The target is a DUF736 domain-containing protein from Caulobacter.

Target sequence: MTTIGAFTQDGEAYVGQLSTLSQEASLRLVPAQKSGERQPDYRLLKMLGEGAGYLDCGAGWKVDDDSSGALVNVKIDDPAWAAPIHARLMRGEDHVLPLVWIRRADPPASPPTSG

Starting nanobody, numbered sequentially along the chain: QVQLVESGGGPVEAGGSLRLSCAASGRTLRIFMVAWFRQAPGKEREFLSVLFWLSGTTSIADSVKGRFTMSRDPAKITVYLQMNGLKPEDTAVYYCAAAGFRGYRSYTDPGSYDDWGQGTQVTVSS

The predicted pose of the binder on its target:
Amino acid sequence: MTTIGAFTQDGEAYVGQLSTLSQEASLRLVPAQKSGERQPDYRLLKMLGEGAGYLDCGAGWKVDDDSSGALVNVKIDDPAWAAPIHARLMRGEDHVLPLVWIRRADPPASPPTSG
Amino acid sequence: QVQLVESGGGPVEAGGSLRLSCAASGRTLRIFMVAWFRQAPGKEREFLSVLFWLSGTTSIADSVKGRFTMSRDPAKITVYLQMNGLKPEDTAVYYCAAAGFRGYRSYTDPGSYDDWGQGTQVTVSS
């Protein structure tokens, strides 16, 4: 597990940074209009600079069970990537919430539904 | 990198007020937090306040809480330190500093900051 960013709370949104070996981005996790339980609670936006607008680059889902310290499950994606990044926005101290990346295991090559 | 320029220092009488400014330029999208420190002659740098850039949330050192306030101009890449009730022991060079997120756990440590201004002198006479 690796910390790849950090956020602070801004009203009902979270604002922060992503920084990895290949990526640096200013991000906002803003509330989304939710019409169903499986719909995301947040849109993830990459800020393009002052006055330059933003790009949608992912989504977030509130964590119902807070025993792990996780607040939002975050998915980040780019067409250039082989797979999206899955991360968790974690409860933190002094107003700072780390974004923690967890490499997920690949699914089986064939789903077992047909046996 | 980020360039930082402090201004607003100078002489002031005890009990007086000053407002320091720190203007940022360069790679400002890299800024996660900005802090004020001060250094009196013969002393180590002392943390005063941090502002988390995007939200404007601040934390103030206990030693100056109630007298000093940090803020940001939402229209500019500028932070401020409002200093009230100044005392002779507030005499120091005041520095602003900026960092990305990786130093956030140690934001009171000067070593967590990547970019520093040249400082502005505040001198409080009795």
């Amino acid at each position: 597990m690796t910390t790849i960013g950090a956020f602070t709370q801004d009203g009902e949104a979270y604002v922060g940074q992503l920084s990895t070996l290949s990526q640096e981005a200013s991000l906002r996790l803003v509330p989304a209009q939710k019409s169903g339980e499986r719909q995301p609670d947040y849109r993830l936006l990459k800020m393009l600079g002052e006055g330059a607008g933003y790009l949608d680059c992912g989504a977030g889902w509130k964590v119902d069970d807070d025993s792990s310290g996780a607040l939002v499950n975050v998915k980040i994606d780019d067409p250039a990537w082989a797979a999206p990044i899955h991360a968790r926005l974690m409860r933190g101290e002094d107003h700072v919430l780390p974004l923690v990346w967890i490499r997920r295991a690949d699914p089986p090559a064939s789903p077992p539904t047909s046996g | 990198q980020v360039q930082l320029v402090e201004s607003g220092g100078g002489p002031v009488e005890a009990g007086g007020s000053l407002r320091l400014s720190c203007a940022a330029s360069g790679r400002t999208l890299r800024i996660f937090m900005v802090a004020w420190f001060r250094q009196a002659p013969g002393k180590e740098r002392e943390f005063l306040s941090v502002l988390f850039w995007l939200s404007g949330t601040t934390s103030i050192a206990d030693s100056v809480k109630g007298r000093f306030t940090m803020s940001r101009d939402p229209a500019k890449i500028t932070v401020y330190l409002q200093m009230n009730g100044l005392k002779p022991e507030d005499t120091a060079v005041y520095y602003c500093a900026a960092a990305g997120f990786r130093g956030y756990r140690s934001y009171t440590d000067p070593g967590s900051y990547d970019d520093w201004g040249q400082g502005t002198q505040v001198t409080v006479s009795s």

All structures and all gains or losses in binding are computed, not measured.

## Mutant 1: L54->D + R105->T

In the starting nanobody, our first reference, L54 in CDR2 rests against target V15 and G16, while R105 in CDR3 has no steady partner. Following these replacements, the complex is predicted to be less stable. The mutant cannot be placed confidently on the target. A charge beside nonpolar V15 may be costly, but either replacement could be responsible.

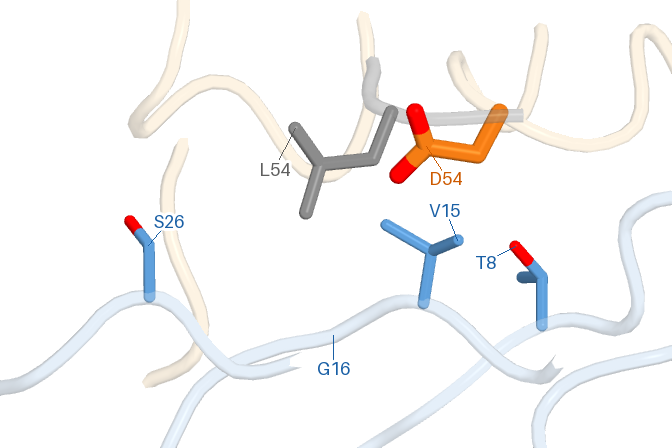
L54->D is shown with the old side chain gray, the new one orange, and target T8, V15, G16 and S26 blue. In every panel, a dashed line is a polar contact in that particular model; the text follows the consensus of the predictions, so the two can differ.

## Mutant 2: T57->H

T57 in CDR2 leans on target H95. Replacing it with histidine weakens predicted binding. No reliable bound arrangement emerges, so contacts cannot explain the loss.

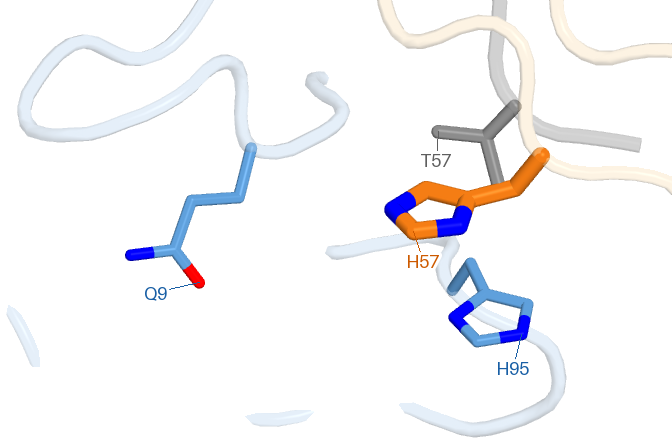
T57->H is shown with target Q9 and H95.

## Mutant 3: S106->G

S106 in CDR3 makes no lasting contact with the target. Predicted binding after S106->G is reduced. The mutant's placement is uncertain, leaving the cause open.

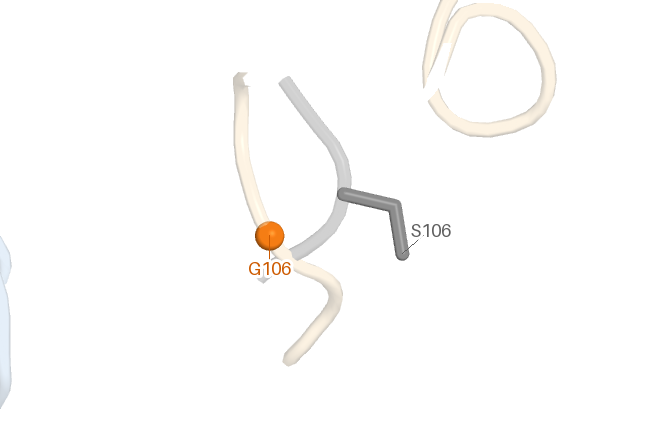
S106->G is shown with no target residue close enough to draw.

## Mutant 4: F101->W + S106->G

In CDR3, F101 covers target I4, G5, A6 and S19 and makes a backbone hydrogen bond to target Q17; S106 has no steady partner. This variant is expected to bind far better and becomes the reference.

W101 packs against the same residues plus target T3 and Q17, while G106 grazes target D94. The Q17 hydrogen bonds from binder positions 30 and 101 disappear, as does T57's contact with target H95. Since S106->G alone was unfavorable, tryptophan probably drives the gain, its broader ring covering more of the strand around target G5, which has no side chain in the way.

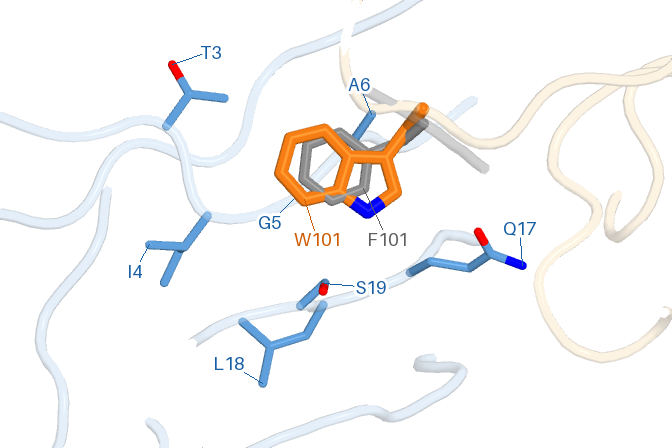
F101->W is shown with target T3 through A6 and Q17 through S19.

## Mutant 5: S55->N

S55 in CDR2 hydrogen-bonds to target T8 and touches target D10. With asparagine, the computed result is a large loss relative to the reference. N55 keeps both contacts and adds a hydrogen bond to the backbone of target Q9. The contacts do not explain the loss, a reminder that an extra hydrogen bond guarantees nothing.

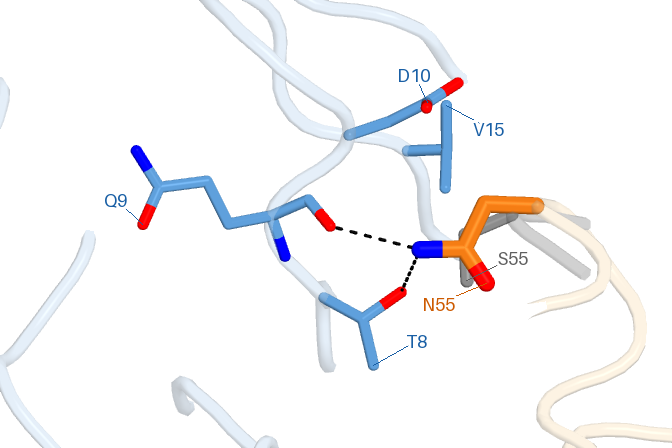
S55->N is shown with target T8, Q9, D10 and V15.

## Mutant 6: R30->S + L54->D

R30 in CDR1 now forms a salt bridge with target E24, and binder L54 lies on target V15 and G16. Following both replacements, the modelled complex is far less stable, with no dependable placement. Both mutants carrying D54 have lost, which suggests that charge is unwelcome there, although neither tests it alone.

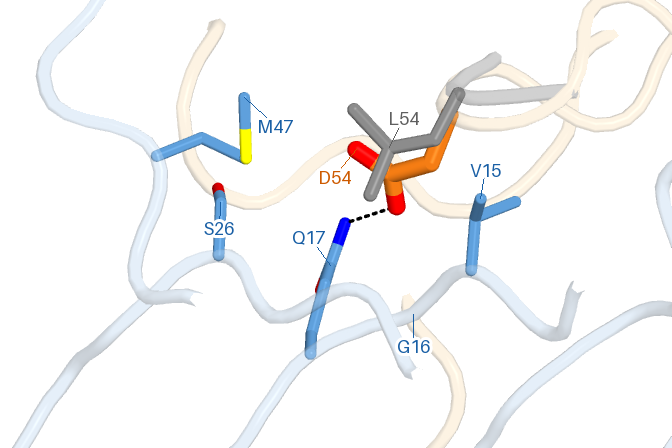
L54->D is shown with target V15, G16, Q17, S26 and M47.

## Mutant 7: T57->H + S59->F

In CDR2, T57 now only brushes target Q9, and S59 has no steady contact. Together the replacements strengthen predicted binding, and both enter the reference.

F59 packs against target H95, H57 lightly touches target Q9 and D10, and binder S55 loses its hydrogen bond to target T8. Because T57->H alone hurt the starting design, the new contact between rings is the likelier source of the gain, though S59->F is not tested separately.

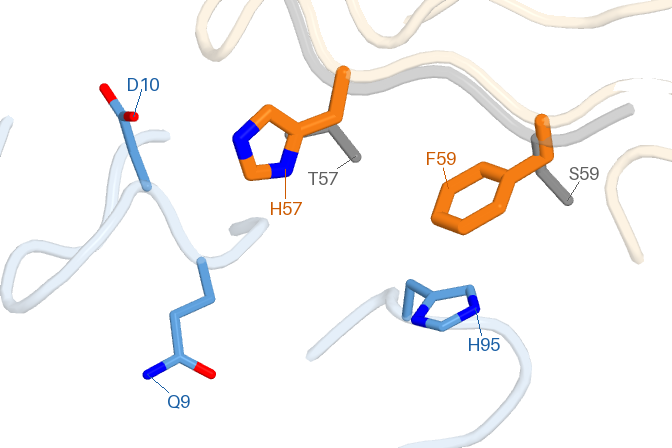
T57->H + S59->F is shown with target Q9, D10 and H95.

## Mutant 8: Y104->F

Y104 in CDR3 hydrogen-bonds to the backbone of target D94 and rests on target V96. Predicted binding after Y104->F is improved, making this the reference. F104 gives up the hydrogen bond and packs against both residues. Burying a hydroxyl means stripping away its water, and the old bond may not have repaid that cost.

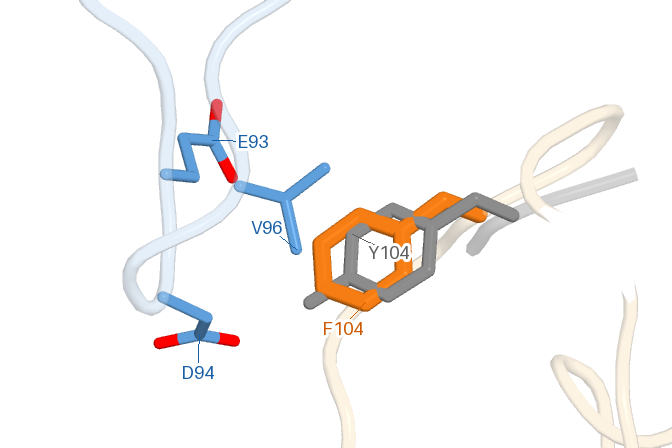
Y104->F is shown with target E93, D94 and V96.

## Mutant 9: F52->L

F52 in CDR2 spans target T8 and V96. The leucine variant is expected to bind worse. L52 retains only the T8 contact, although binder Y107 gains a backbone hydrogen bond to target D94. Leucine seems too small to bridge the surface that the ring covers.

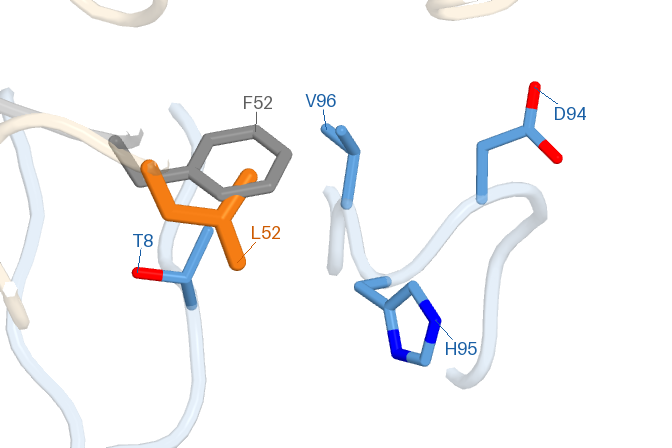
F52->L is shown with target T8, D94, H95 and V96.

## Mutant 10: S55->K + F59->Y

Binder S55 touches target D10, and binder F59 lies against target H95. The computed result for this pair is a large loss relative to the reference.

K55 forms a salt bridge with target D10 and touches V15, but also approaches the positively charged target R28. Y59 adds a hydrogen bond to target H95, and binder Y107 a backbone one to target D94. Repulsion or crowding at position 55 is plausible, and crowding would also fit S55->N, but Y59 may share the blame.

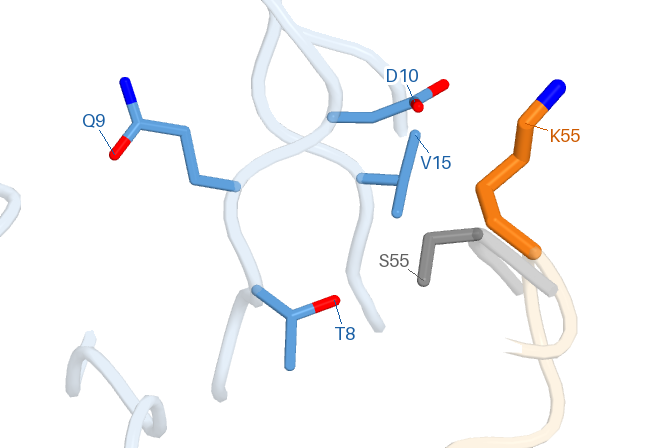
S55->K is shown with target T8, Q9, D10 and V15.

## Mutant 11: Y107->T

Y107 in CDR3 sits against target D94. Following Y107->T, the modelled complex is about equally stable, and the reference stays. T107 keeps that contact and adds a backbone hydrogen bond to D94, while binder F52 reaches target H95. The tyrosine ring appears dispensable.

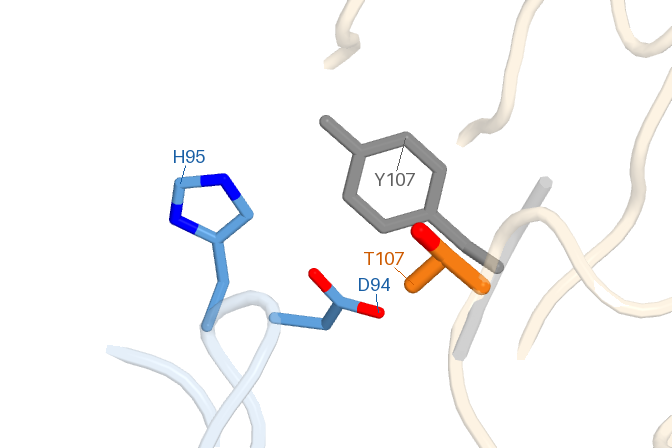
Y107->T is shown with target D94 and H95.

## Mutant 12: R30->Y + L54->V

Binder R30 pairs with target E24, and binder L54 nestles against target V15, G16 and M47. These replacements greatly weaken predicted binding. Y30 loses the salt bridge and only skims target Q17, V54 trades target G16 and M47 for Q17, and binder Y107 picks up target H95. Valine may be too short, but its effect cannot be separated from that of Y30.

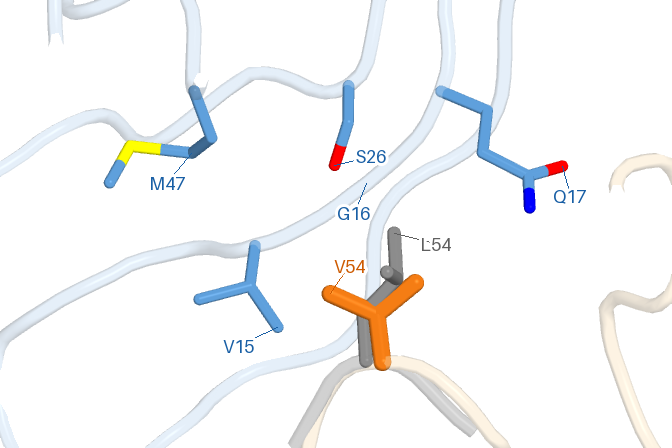
L54->V is shown with target V15, G16, Q17, S26 and M47.

## Mutant 13: L54->F

Here only binder L54, on target V15, G16 and M47, changes. Predicted binding after L54->F is reduced. F54 exchanges target M47 for Q17, and binder I31 loses its backbone hydrogen bond to Q17. The rigid ring may fit poorly enough to disturb CDR1.

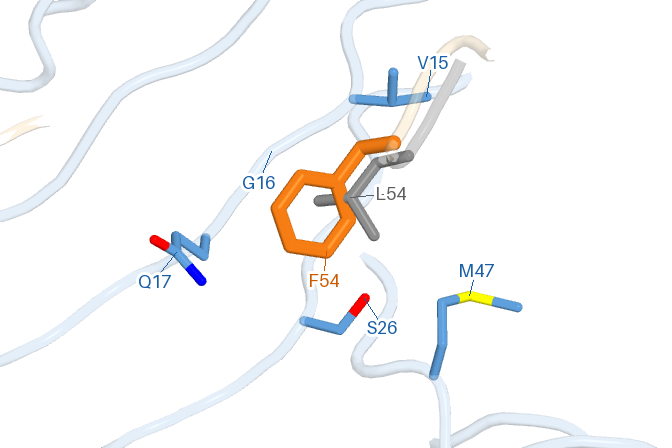
L54->F is shown with target V15, G16, Q17, S26 and M47.

## Mutant 14: A99->M

A99 in CDR3 has no steady partner on the target. The methionine variant is expected to bind worse. M99 finds no partner either, and binder F52 gains a contact with target H95, so the contacts leave the loss unexplained.

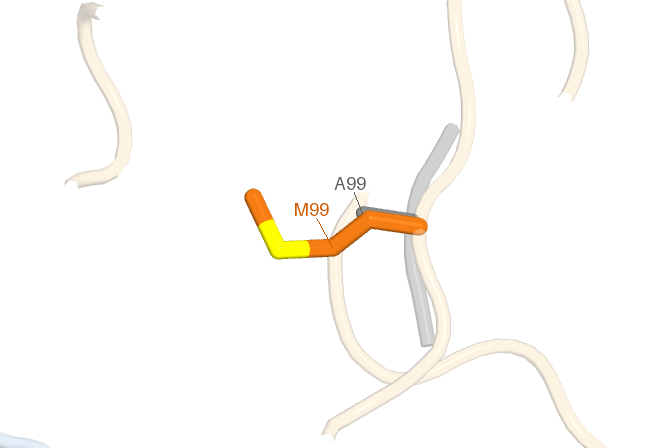
A99->M is shown with no target residue close enough to draw.

## Mutant 15: G103->D + Y107->T

In CDR3, G103 makes no lasting contact, while Y107 touches target D94. The computed result is rough parity with the reference, and neither replacement is kept. D103 remains unengaged, T107 makes backbone and side-chain hydrogen bonds to target D94, and binder F52 reaches target H95. Since Y107->T alone was neutral, D103 seems tolerated too.

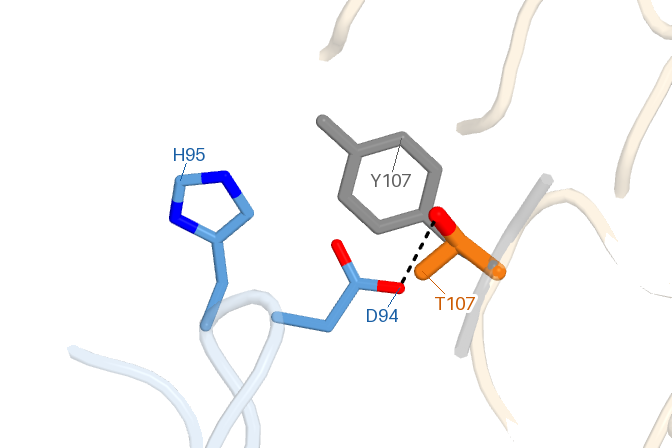
Y107->T is shown with target D94 and H95.

## Mutant 16: R30->V + D114->A

Binder R30 holds the salt bridge to target E24, and D114 in CDR3 has no steady contact. Following both replacements, the complex is predicted to be about as stable, and the reference stands. V30 merely grazes target Q17, and A114 stays unengaged. The salt bridge apparently contributes little, unless D114->A offsets its loss.

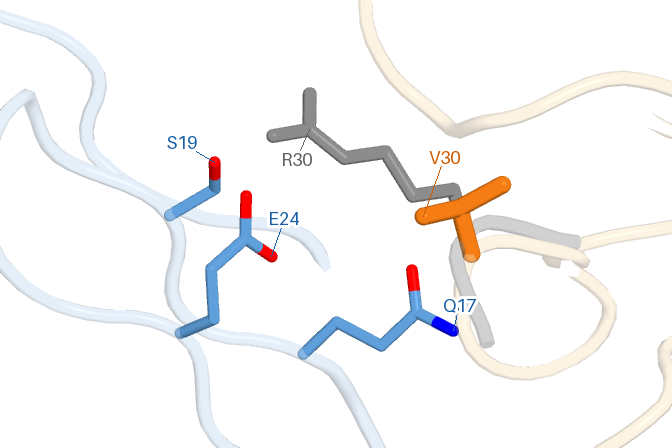
R30->V is shown with target Q17, S19 and E24.

## Mutant 17: L54->I

Binder L54, against target V15, G16 and M47, becomes its isomer. This weakens predicted binding. I54 keeps target V15 and G16 but swaps M47 for Q17. With size unchanged, the position of the branch probably matters.

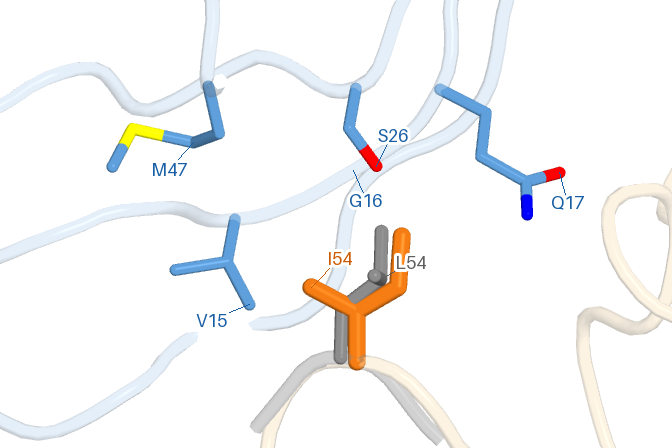
L54->I is shown with target V15, G16, Q17, S26 and M47.

## Mutant 18: L54->W

Tryptophan takes the place of binder L54 on the same three target residues. Predicted binding after L54->W is sharply reduced. W54 touches target V15, Q17, S26 and M47 but loses G16. Reaching M47 is evidently not enough, and the bulky ring probably suits the site's shape poorly.

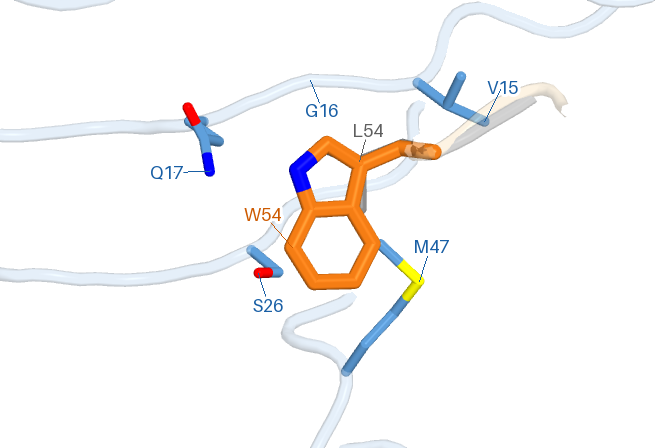
L54->W is shown with target V15, G16, Q17, S26 and M47.

## The resulting design

The best design is mutant 8, carrying T57->H + S59->F + F101->W + Y104->F + S106->G. It is predicted to bind far better than the start, with moderate confidence in the modelled interface.

Final sequence: QVQLVESGGGPVEAGGSLRLSCAASGRTLRIFMVAWFRQAPGKEREFLSVLFWLSGHTFIADSVKGRFTMSRDPAKITVYLQMNGLKPEDTAVYYCAAAGWRGFRGYTDPGSYDDWGQGTQVTVSS

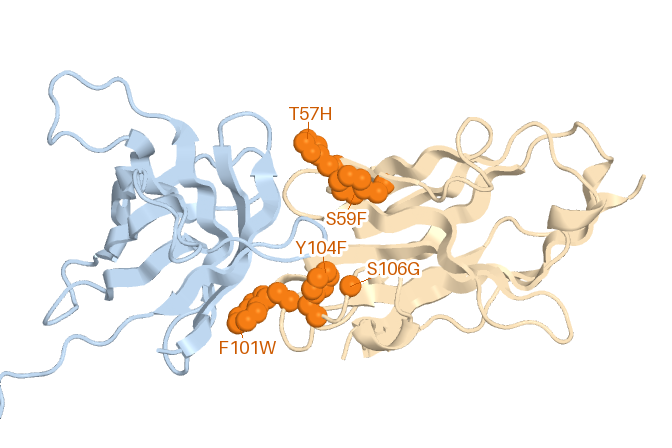
The final complex shows the target in pale blue, the binder in pale orange, and side chains that differ from the start as orange spheres.

## What this target wants

The predictions favor aromatic side chains at several binder positions: tryptophan at 101 over target T3 through A6, and phenylalanine at 104 on target D94 and V96, at 52 across target T8 and V96, and probably at 59 against target H95. They favor leucine at 54, on target V15, G16 and M47, and a small serine at 55 beside target D10. In the model, binder F32 also covers target A6 through T8 and V96, and binder L29, I31 and R102 hydrogen-bond to target Q17 or S19, but these positions are untested.

Binder positions 30, 103 and 107 appear to tolerate some change. The predictions argue against a ring, different branching or probably a charge at 54, larger polar side chains at 55, leucine at 52 and methionine at 99. Overall, they favor well-fitted packing over added hydrogen bonds or salt bridges.